Side-chain substitutions in a nanobody directed at a FeoA-like protein

The target was a ferrous iron transporter FeoA-like domain-containing protein from Gammaproteobacteria: MRLAQCQNGQIAQITHLDGDVNMKMRLVNLGFHTNSVVELIMSRGNNLVVTVDGSRFALDKDIAELISVERLA

The starting binder was a nanobody (VHH): EVQLLESGGGEVQPGGSLRLSCAASGFTFSKSPMSWYRQAPGKQREWVSTILSNGFTMIAESVKGRFTISRDNAKNTLYLQMSSLRAEDTAVYYCAKMRYRFGILDLDSPEYWGQGTLVTVKP

Modelled complex:
Amino acid sequence: MRLAQCQNGQIAQITHLDGDVNMKMRLVNLGFHTNSVVELIMSRGNNLVVTVDGSRFALDKDIAELISVERLA
Amino acid sequence: EVQLLESGGGEVQPGGSLRLSCAASGFTFSKSPMSWYRQAPGKQREWVSTILSNGFTMIAESVKGRFTISRDNAKNTLYLQMSSLRAEDTAVYYCAKMRYRFGILDLDSPEYWGQGTLVTVKP
Repeated sequence: MRLAQCQNGQIAQITHLDGDVNMKMRLVNLGFHTNSVVELIMSRGNNLVVTVDGSRFALDKDIAELISVERLA
Repeated sequence: EVQLLESGGGEVQPGGSLRLSCAASGFTFSKSPMSWYRQAPGKQREWVSTILSNGFTMIAESVKGRFTISRDNAKNTLYLQMSSLRAEDTAVYYCAKMRYRFGILDLDSPEYWGQGTLVTVKP
């Protein structure tokens, strides 16, 4: 499933990233890499607030669509 | 040169209200996401609220329902309306210009900080 499809409070693990090489590298450098654990804090309109590796980010929905995840418990 | 000048801090009774202002210059204010942060004595600086250039707002759970972020792009001014103030809201409040690049905004790493304005909620 995509990160944008998670519910508020959902904890998930990243399975893979889409997008061009530059965007993937930006995401990896911020902590969004395969097996990283993310939590969706809130989703509203075209934006999500997430945590990854203890850091908080606001993402455009388009960016969240590049991130595939698997639910954790 | 980016400048962020906070004002409006002071002493207030519990349950009281204050409005903080941040006068911004040196960049295109209307196109920048802006945030408020606060740092209580002996604690790490914490995120309070963010407003995007399109007006979308995000707010920390600890102040939800009590604080409201807003902006006036004609005056290049960011605001934080604080109400129902409590002793734990005592802190230095910082205005921050956020970096929003490639659809990503790092809420823990603002681009520029203001000098801060002290808010003291009396015991």

The site combined target strand residues, including Asn47, Val49 and the stretch from Ser55 to Asp60, with helical residues such as Met23, Arg26 and Ile63. Numbering is sequential along each chain and follows no antibody scheme. All structures and binding outcomes were predicted by a computer model, and none was measured. Each round tested one substitution against the parent sequence, the best design up to that point. The starting nanobody could not be placed reliably on the target.

The first round made Phe102Met in CDR3, and the variant was predicted to bind better. Met102 lay against target Asn22, Met23 and Arg26. A flexible side chain may fit this helical surface more easily than a rigid ring, although the uncertain starting structure prevented a direct comparison. The variant became the parent sequence.

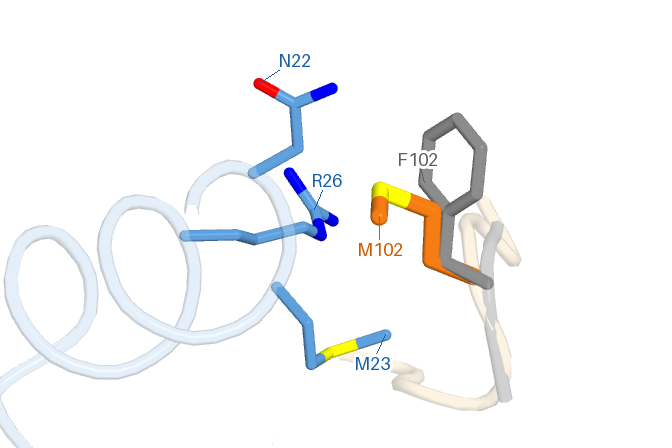
Phe102Met is shown with the old side chain in gray, the new one in orange, and target Asn22, Met23 and Arg26 in blue. Here and below, any dashes link polar atoms that lie close in one sampled model; the description keeps to bonds found in a majority of the models.

With Leu107Pro in CDR3, computed binding went down. Leu107 had formed a backbone hydrogen bond with target Arg56 and rested against Arg56 and Phe57, whereas the proline variant had no dependable placement. Proline lacks an amide hydrogen and restricts the backbone, which probably hindered pairing with the target strand.

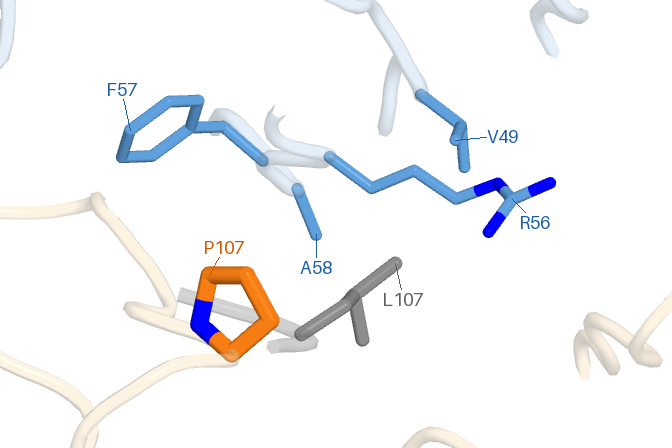
Leu107Pro is shown beside target Val49, Arg56, Phe57 and Ala58.

Phe56Trp in CDR2 was predicted to be tolerated, but like other neutral substitutions it was not retained. The phenylalanine had only grazed target Gly45 and Asn47, while tryptophan settled against Asn46. The larger aromatic ring apparently found room without adding any advantage.

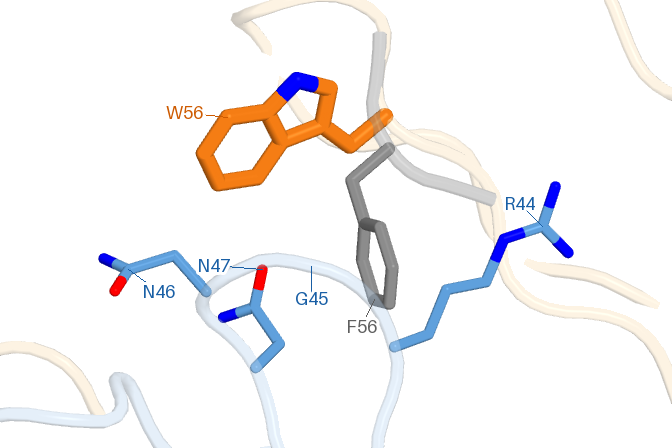
Phe56Trp is shown with target Arg44, Gly45, Asn46 and Asn47.

Asn54Ser, also in CDR2, left computed binding essentially unchanged. A marginal contact with target Asn47 gave way to no persistent contact, suggesting that the asparagine contributed little in this parent sequence.

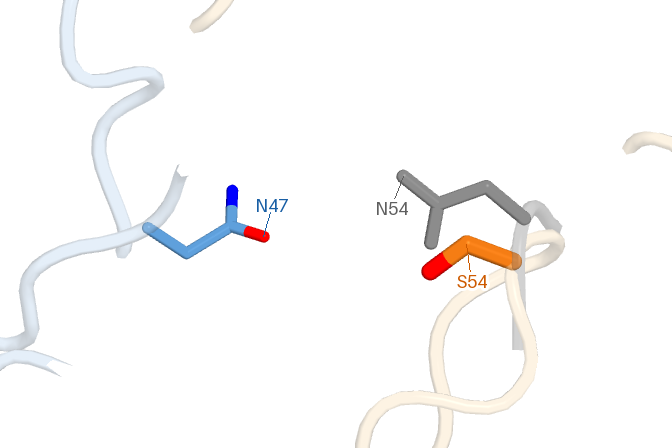
Asn54Ser is shown near target Asn47.

Gly103Arg in CDR3 gave a poorer predicted binder. The glycine backbone had hydrogen-bonded to that of target Asp60, and with arginine the binding geometry became uncertain. A positive charge might seem suited to an acidic neighbour, but the close backbone approach may have left little space for a side chain.

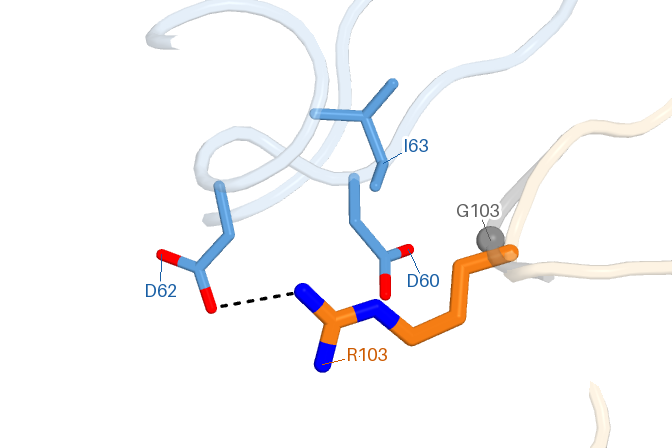
Gly103Arg is shown with target Asp60, Asp62 and Ile63.

At the same position, the Gly103Trp variant was predicted to bind far worse. The arrangement that included the backbone bond to target Asp60 was no longer modelled with confidence. Since tryptophan is uncharged, bulk or lost backbone freedom seemed the likelier cause.

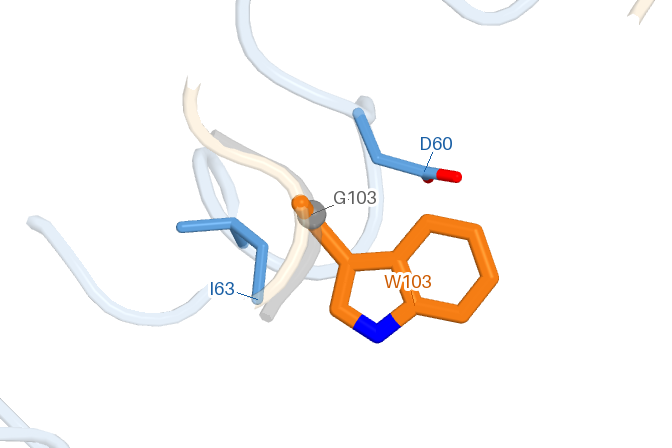
Gly103Trp is shown beside target Asp60 and Ile63.

Arg101Ser in CDR3 made little difference to computed binding. Arg101 had leaned on target Arg26, bringing like charges together, and serine formed a hydrogen bond to that residue instead. The lost packing may have offset the more compatible polar interaction.

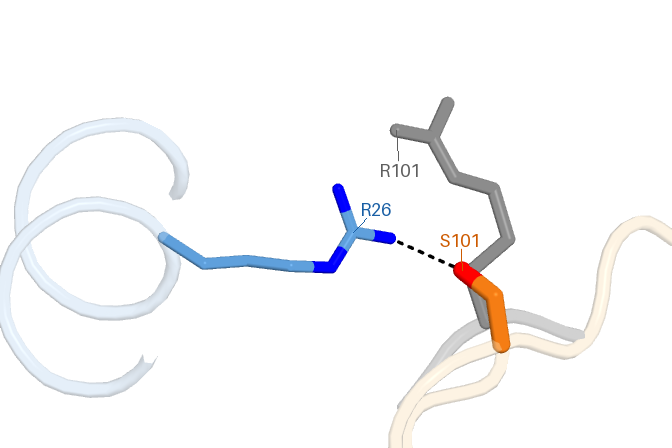
Arg101Ser is shown with target Arg26.

Leu105Val in CDR3 was predicted to be advantageous and was carried forward. The backbone hydrogen bond to target Ala58 persisted, the leucine's packing on that residue disappeared, and binder Tyr100 came to rest against target Asp60. Valine is branched at its beta carbon and favors extended backbones, so it plausibly suited the strand pairing better.

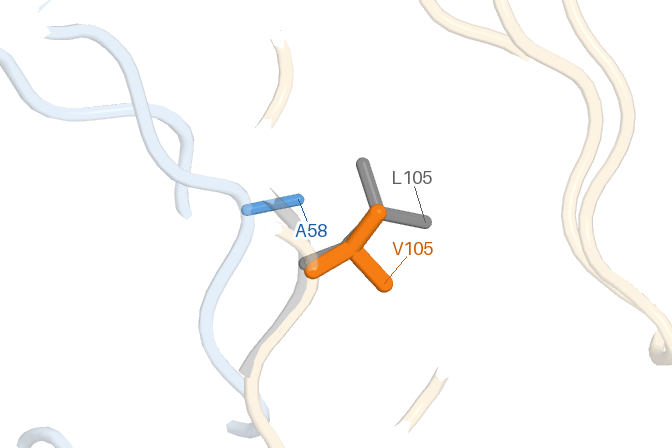
Leu105Val is shown next to target Ala58.

Computed binding went up sharply with Met58Ala in CDR2, which also entered the parent sequence. Methionine had pressed against target Val49 and Ala58, whereas alanine only brushed Met42 and Val49. Binder Phe56 now packed against target Val49, suggesting that the long methionine had kept the ring from a better hydrophobic seat.

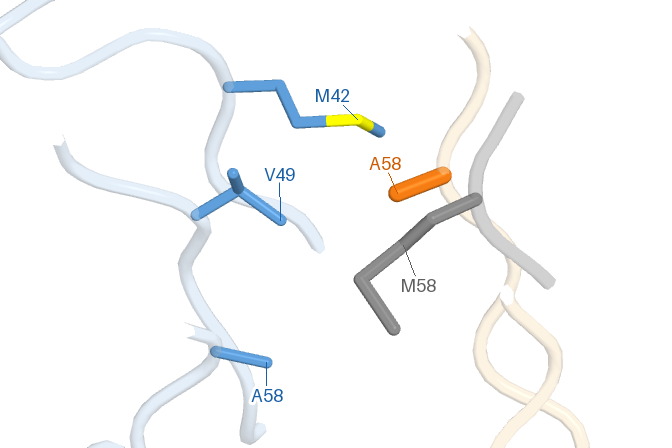
Binder Met58Ala is shown with target Met42, Val49 and Ala58.

Gly103Asp in CDR3 was predicted to be severely damaging. The backbone bond to target Asp60 survived, and the aspartate contacted Asp60 and Ile63, but this put negative charges side by side. Binder Tyr100 also lost its hydrogen bond and packing with Asp60. Repulsion probably added to a general need for glycine, since basic, aromatic and acidic replacements had all fared poorly.

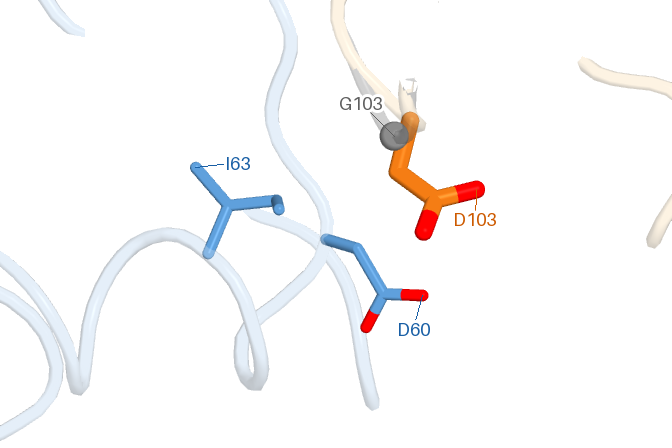
Gly103Asp is shown beside target Asp60 and Ile63.

Leu52Gln in CDR2 produced a much poorer predicted binder. Leucine had packed against target Asn47, while glutamine made only glancing contact with target Asn47 and Ala58. Although its partner was polar, this position seemed to depend on a close nonpolar fit that the amide could not supply.

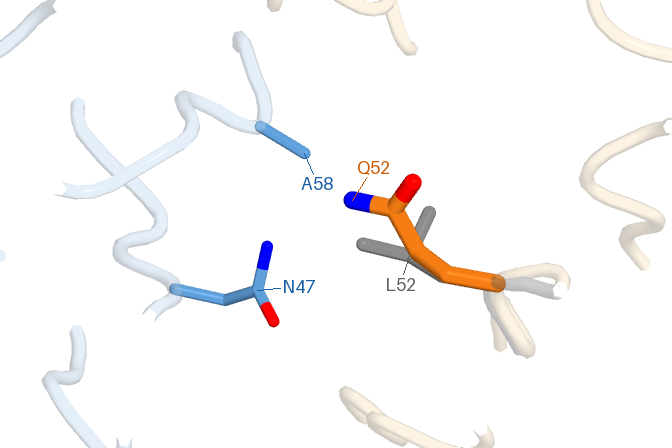
Leu52Gln is shown with target Asn47 and Ala58.

After Phe56Ser in CDR2, computed binding fell steeply. In this parent sequence the ring covered target Met42, Arg44, Asn47, Leu48 and Val49, and the serine variant could not be positioned reliably. Together with the earlier tolerance of tryptophan, this pointed to a need for a broad hydrophobic side chain.

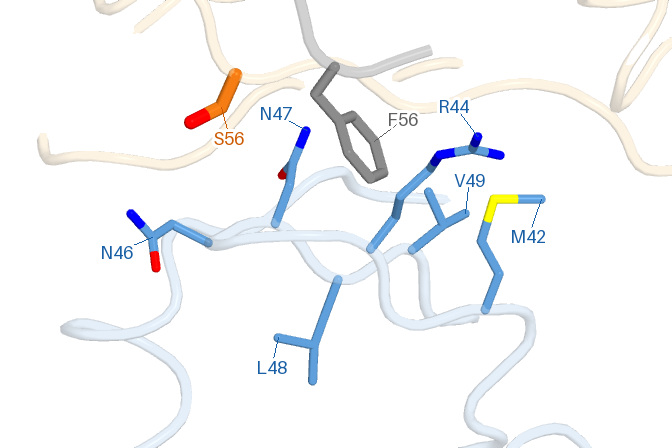
Phe56Ser is shown among target residues including Met42, Arg44, Asn47 and Val49.

The Arg101Ile variant, altered in CDR3, was predicted to bind about as well as the parent sequence. Isoleucine preserved the packing and the hydrogen bond from the binder backbone to target Arg26 while removing the like charge. As with serine, relieving that apparent repulsion brought no clear benefit.

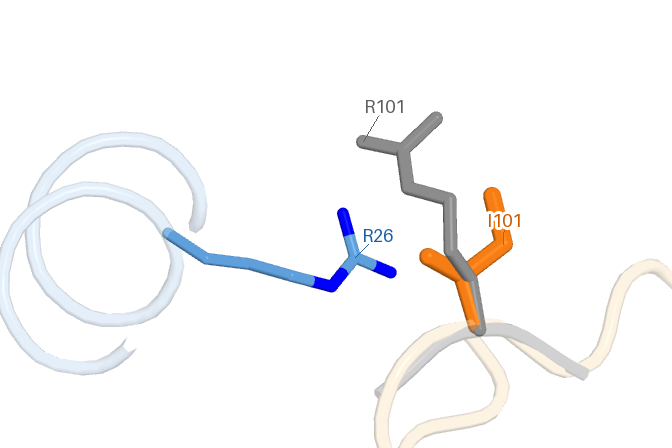
Arg101Ile is shown next to target Arg26.

Leu107Pro was tested again in the updated parent sequence and gave a far poorer predicted binder. Leucine had by then been touching target Ala58 as well as Arg56 and Phe57, alongside its backbone bond to Arg56. Proline again left the complex poorly defined, so gains elsewhere apparently could not compensate for disturbing the strand pairing.

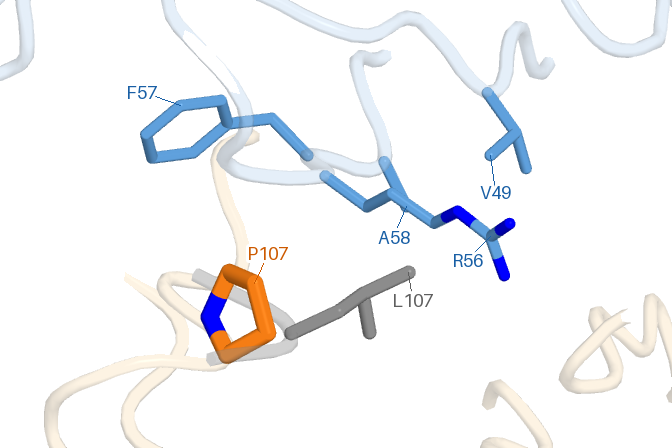
Leu107Pro is shown with target Val49, Arg56, Phe57 and Ala58.

The CDR3 reversion Val105Leu lowered computed binding. The backbone bond to target Ala58 remained, but binder Leu107 no longer packed on that residue. Meanwhile binder Tyr100 gained hydrogen bonds to target Asn47 and the Asp60 backbone, and binder Ile104 reached target Arg26. These contacts alone did not explain the decline, which nevertheless agreed with the earlier preference for valine.

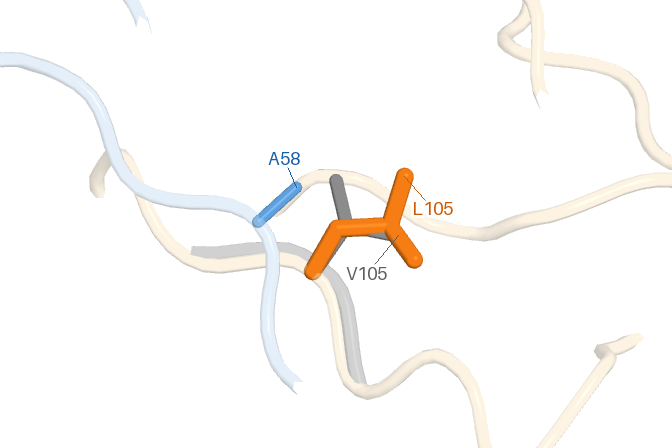
Val105Leu is shown beside target Ala58.

Leu107Ile in CDR3 was predicted to be tolerated. Isoleucine kept the backbone bond to target Arg56 and the packing against Arg56 and Phe57, and exchanged target Ala58 for Val49. An aliphatic side chain of equal size seemed to serve equally well.

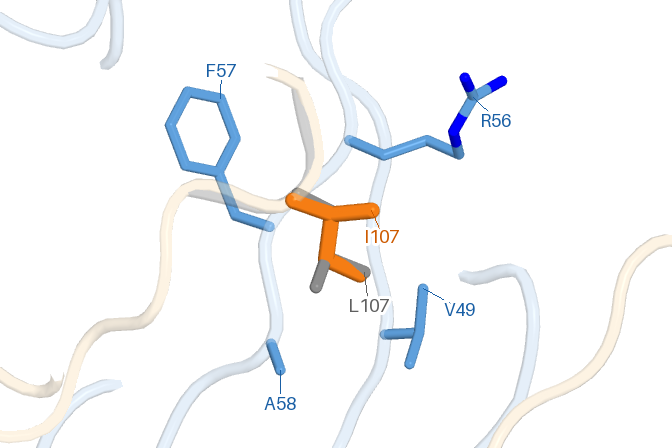
Leu107Ile is shown among target Val49, Arg56, Phe57 and Ala58.

With Leu107Val, the nanobody was predicted to bind worse. Valine maintained the same interactions with target Arg56 and Phe57 but reached neither Ala58 nor Val49. Being one carbon smaller than leucine or isoleucine, it probably filled the space less completely.

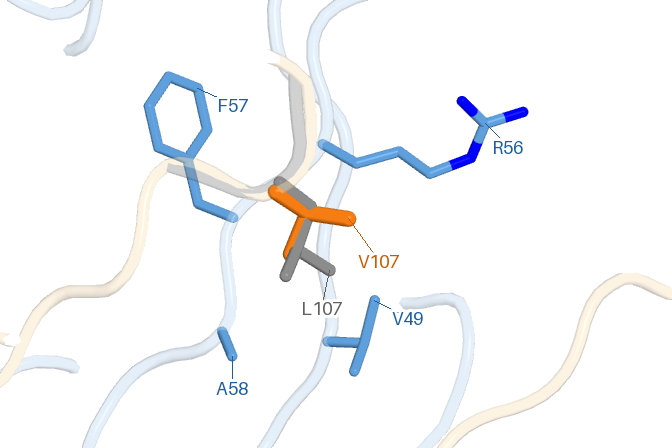
Leu107Val is shown with target Val49, Arg56, Phe57 and Ala58.

Computed binding held steady with Asp108Ser in CDR3. Serine retained the hydrogen bond to the backbone of target Arg56 but gave up the salt bridge to its side chain, and binder Leu107 lost its packing on target Ala58. Neither lost contact therefore appeared indispensable.

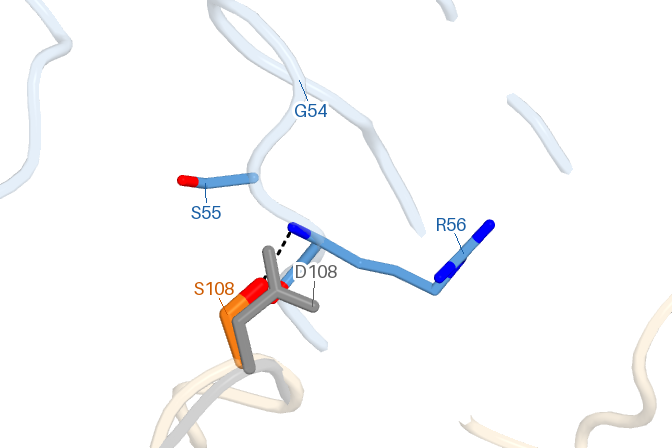
Asp108Ser is shown near target Gly54, Ser55 and Arg56.

The best design combined Met58Ala, Phe102Met and Leu105Val. It had a confidently modelled interface and was predicted to bind far better than the starting nanobody.

Its sequence was: EVQLLESGGGEVQPGGSLRLSCAASGFTFSKSPMSWYRQAPGKQREWVSTILSNGFTAIAESVKGRFTISRDNAKNTLYLQMSSLRAEDTAVYYCAKMRYRMGIVDLDSPEYWGQGTLVTVKP

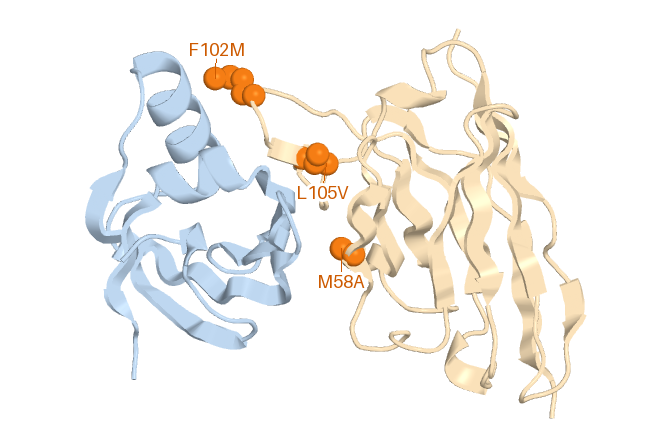
The whole final complex is shown with the target in pale blue, the binder in pale orange, and the side chains that differ from the start as orange spheres.

Overall, the predictions favored a CDR3 that paired with the target strand, through backbone hydrogen bonds from binder Gly103, Val105 and Leu107 to target Asp60, Ala58 and Arg56, respectively. They preferred glycine at 103, valine over leucine at 105, and leucine or isoleucine at 107, with methionine over phenylalanine at 102 against the target helix. Binder Ile104 lay against target Leu30, Leu59 and Ile63, and binder Tyr100 hydrogen-bonded to target Asp60, but neither was varied.

In CDR2, the predictions favored an aromatic ring at 56 over the target surface around Met42 and Val49, a small residue at 58, and nonpolar leucine at 52. Binder positions 54, 101 and 108 accepted the replacements tried. The choices predicted to be damaging, and so best avoided, were a side chain at 103, proline or the shorter valine at 107, a long methionine at 58, and polar replacements such as glutamine at 52 or serine at 56.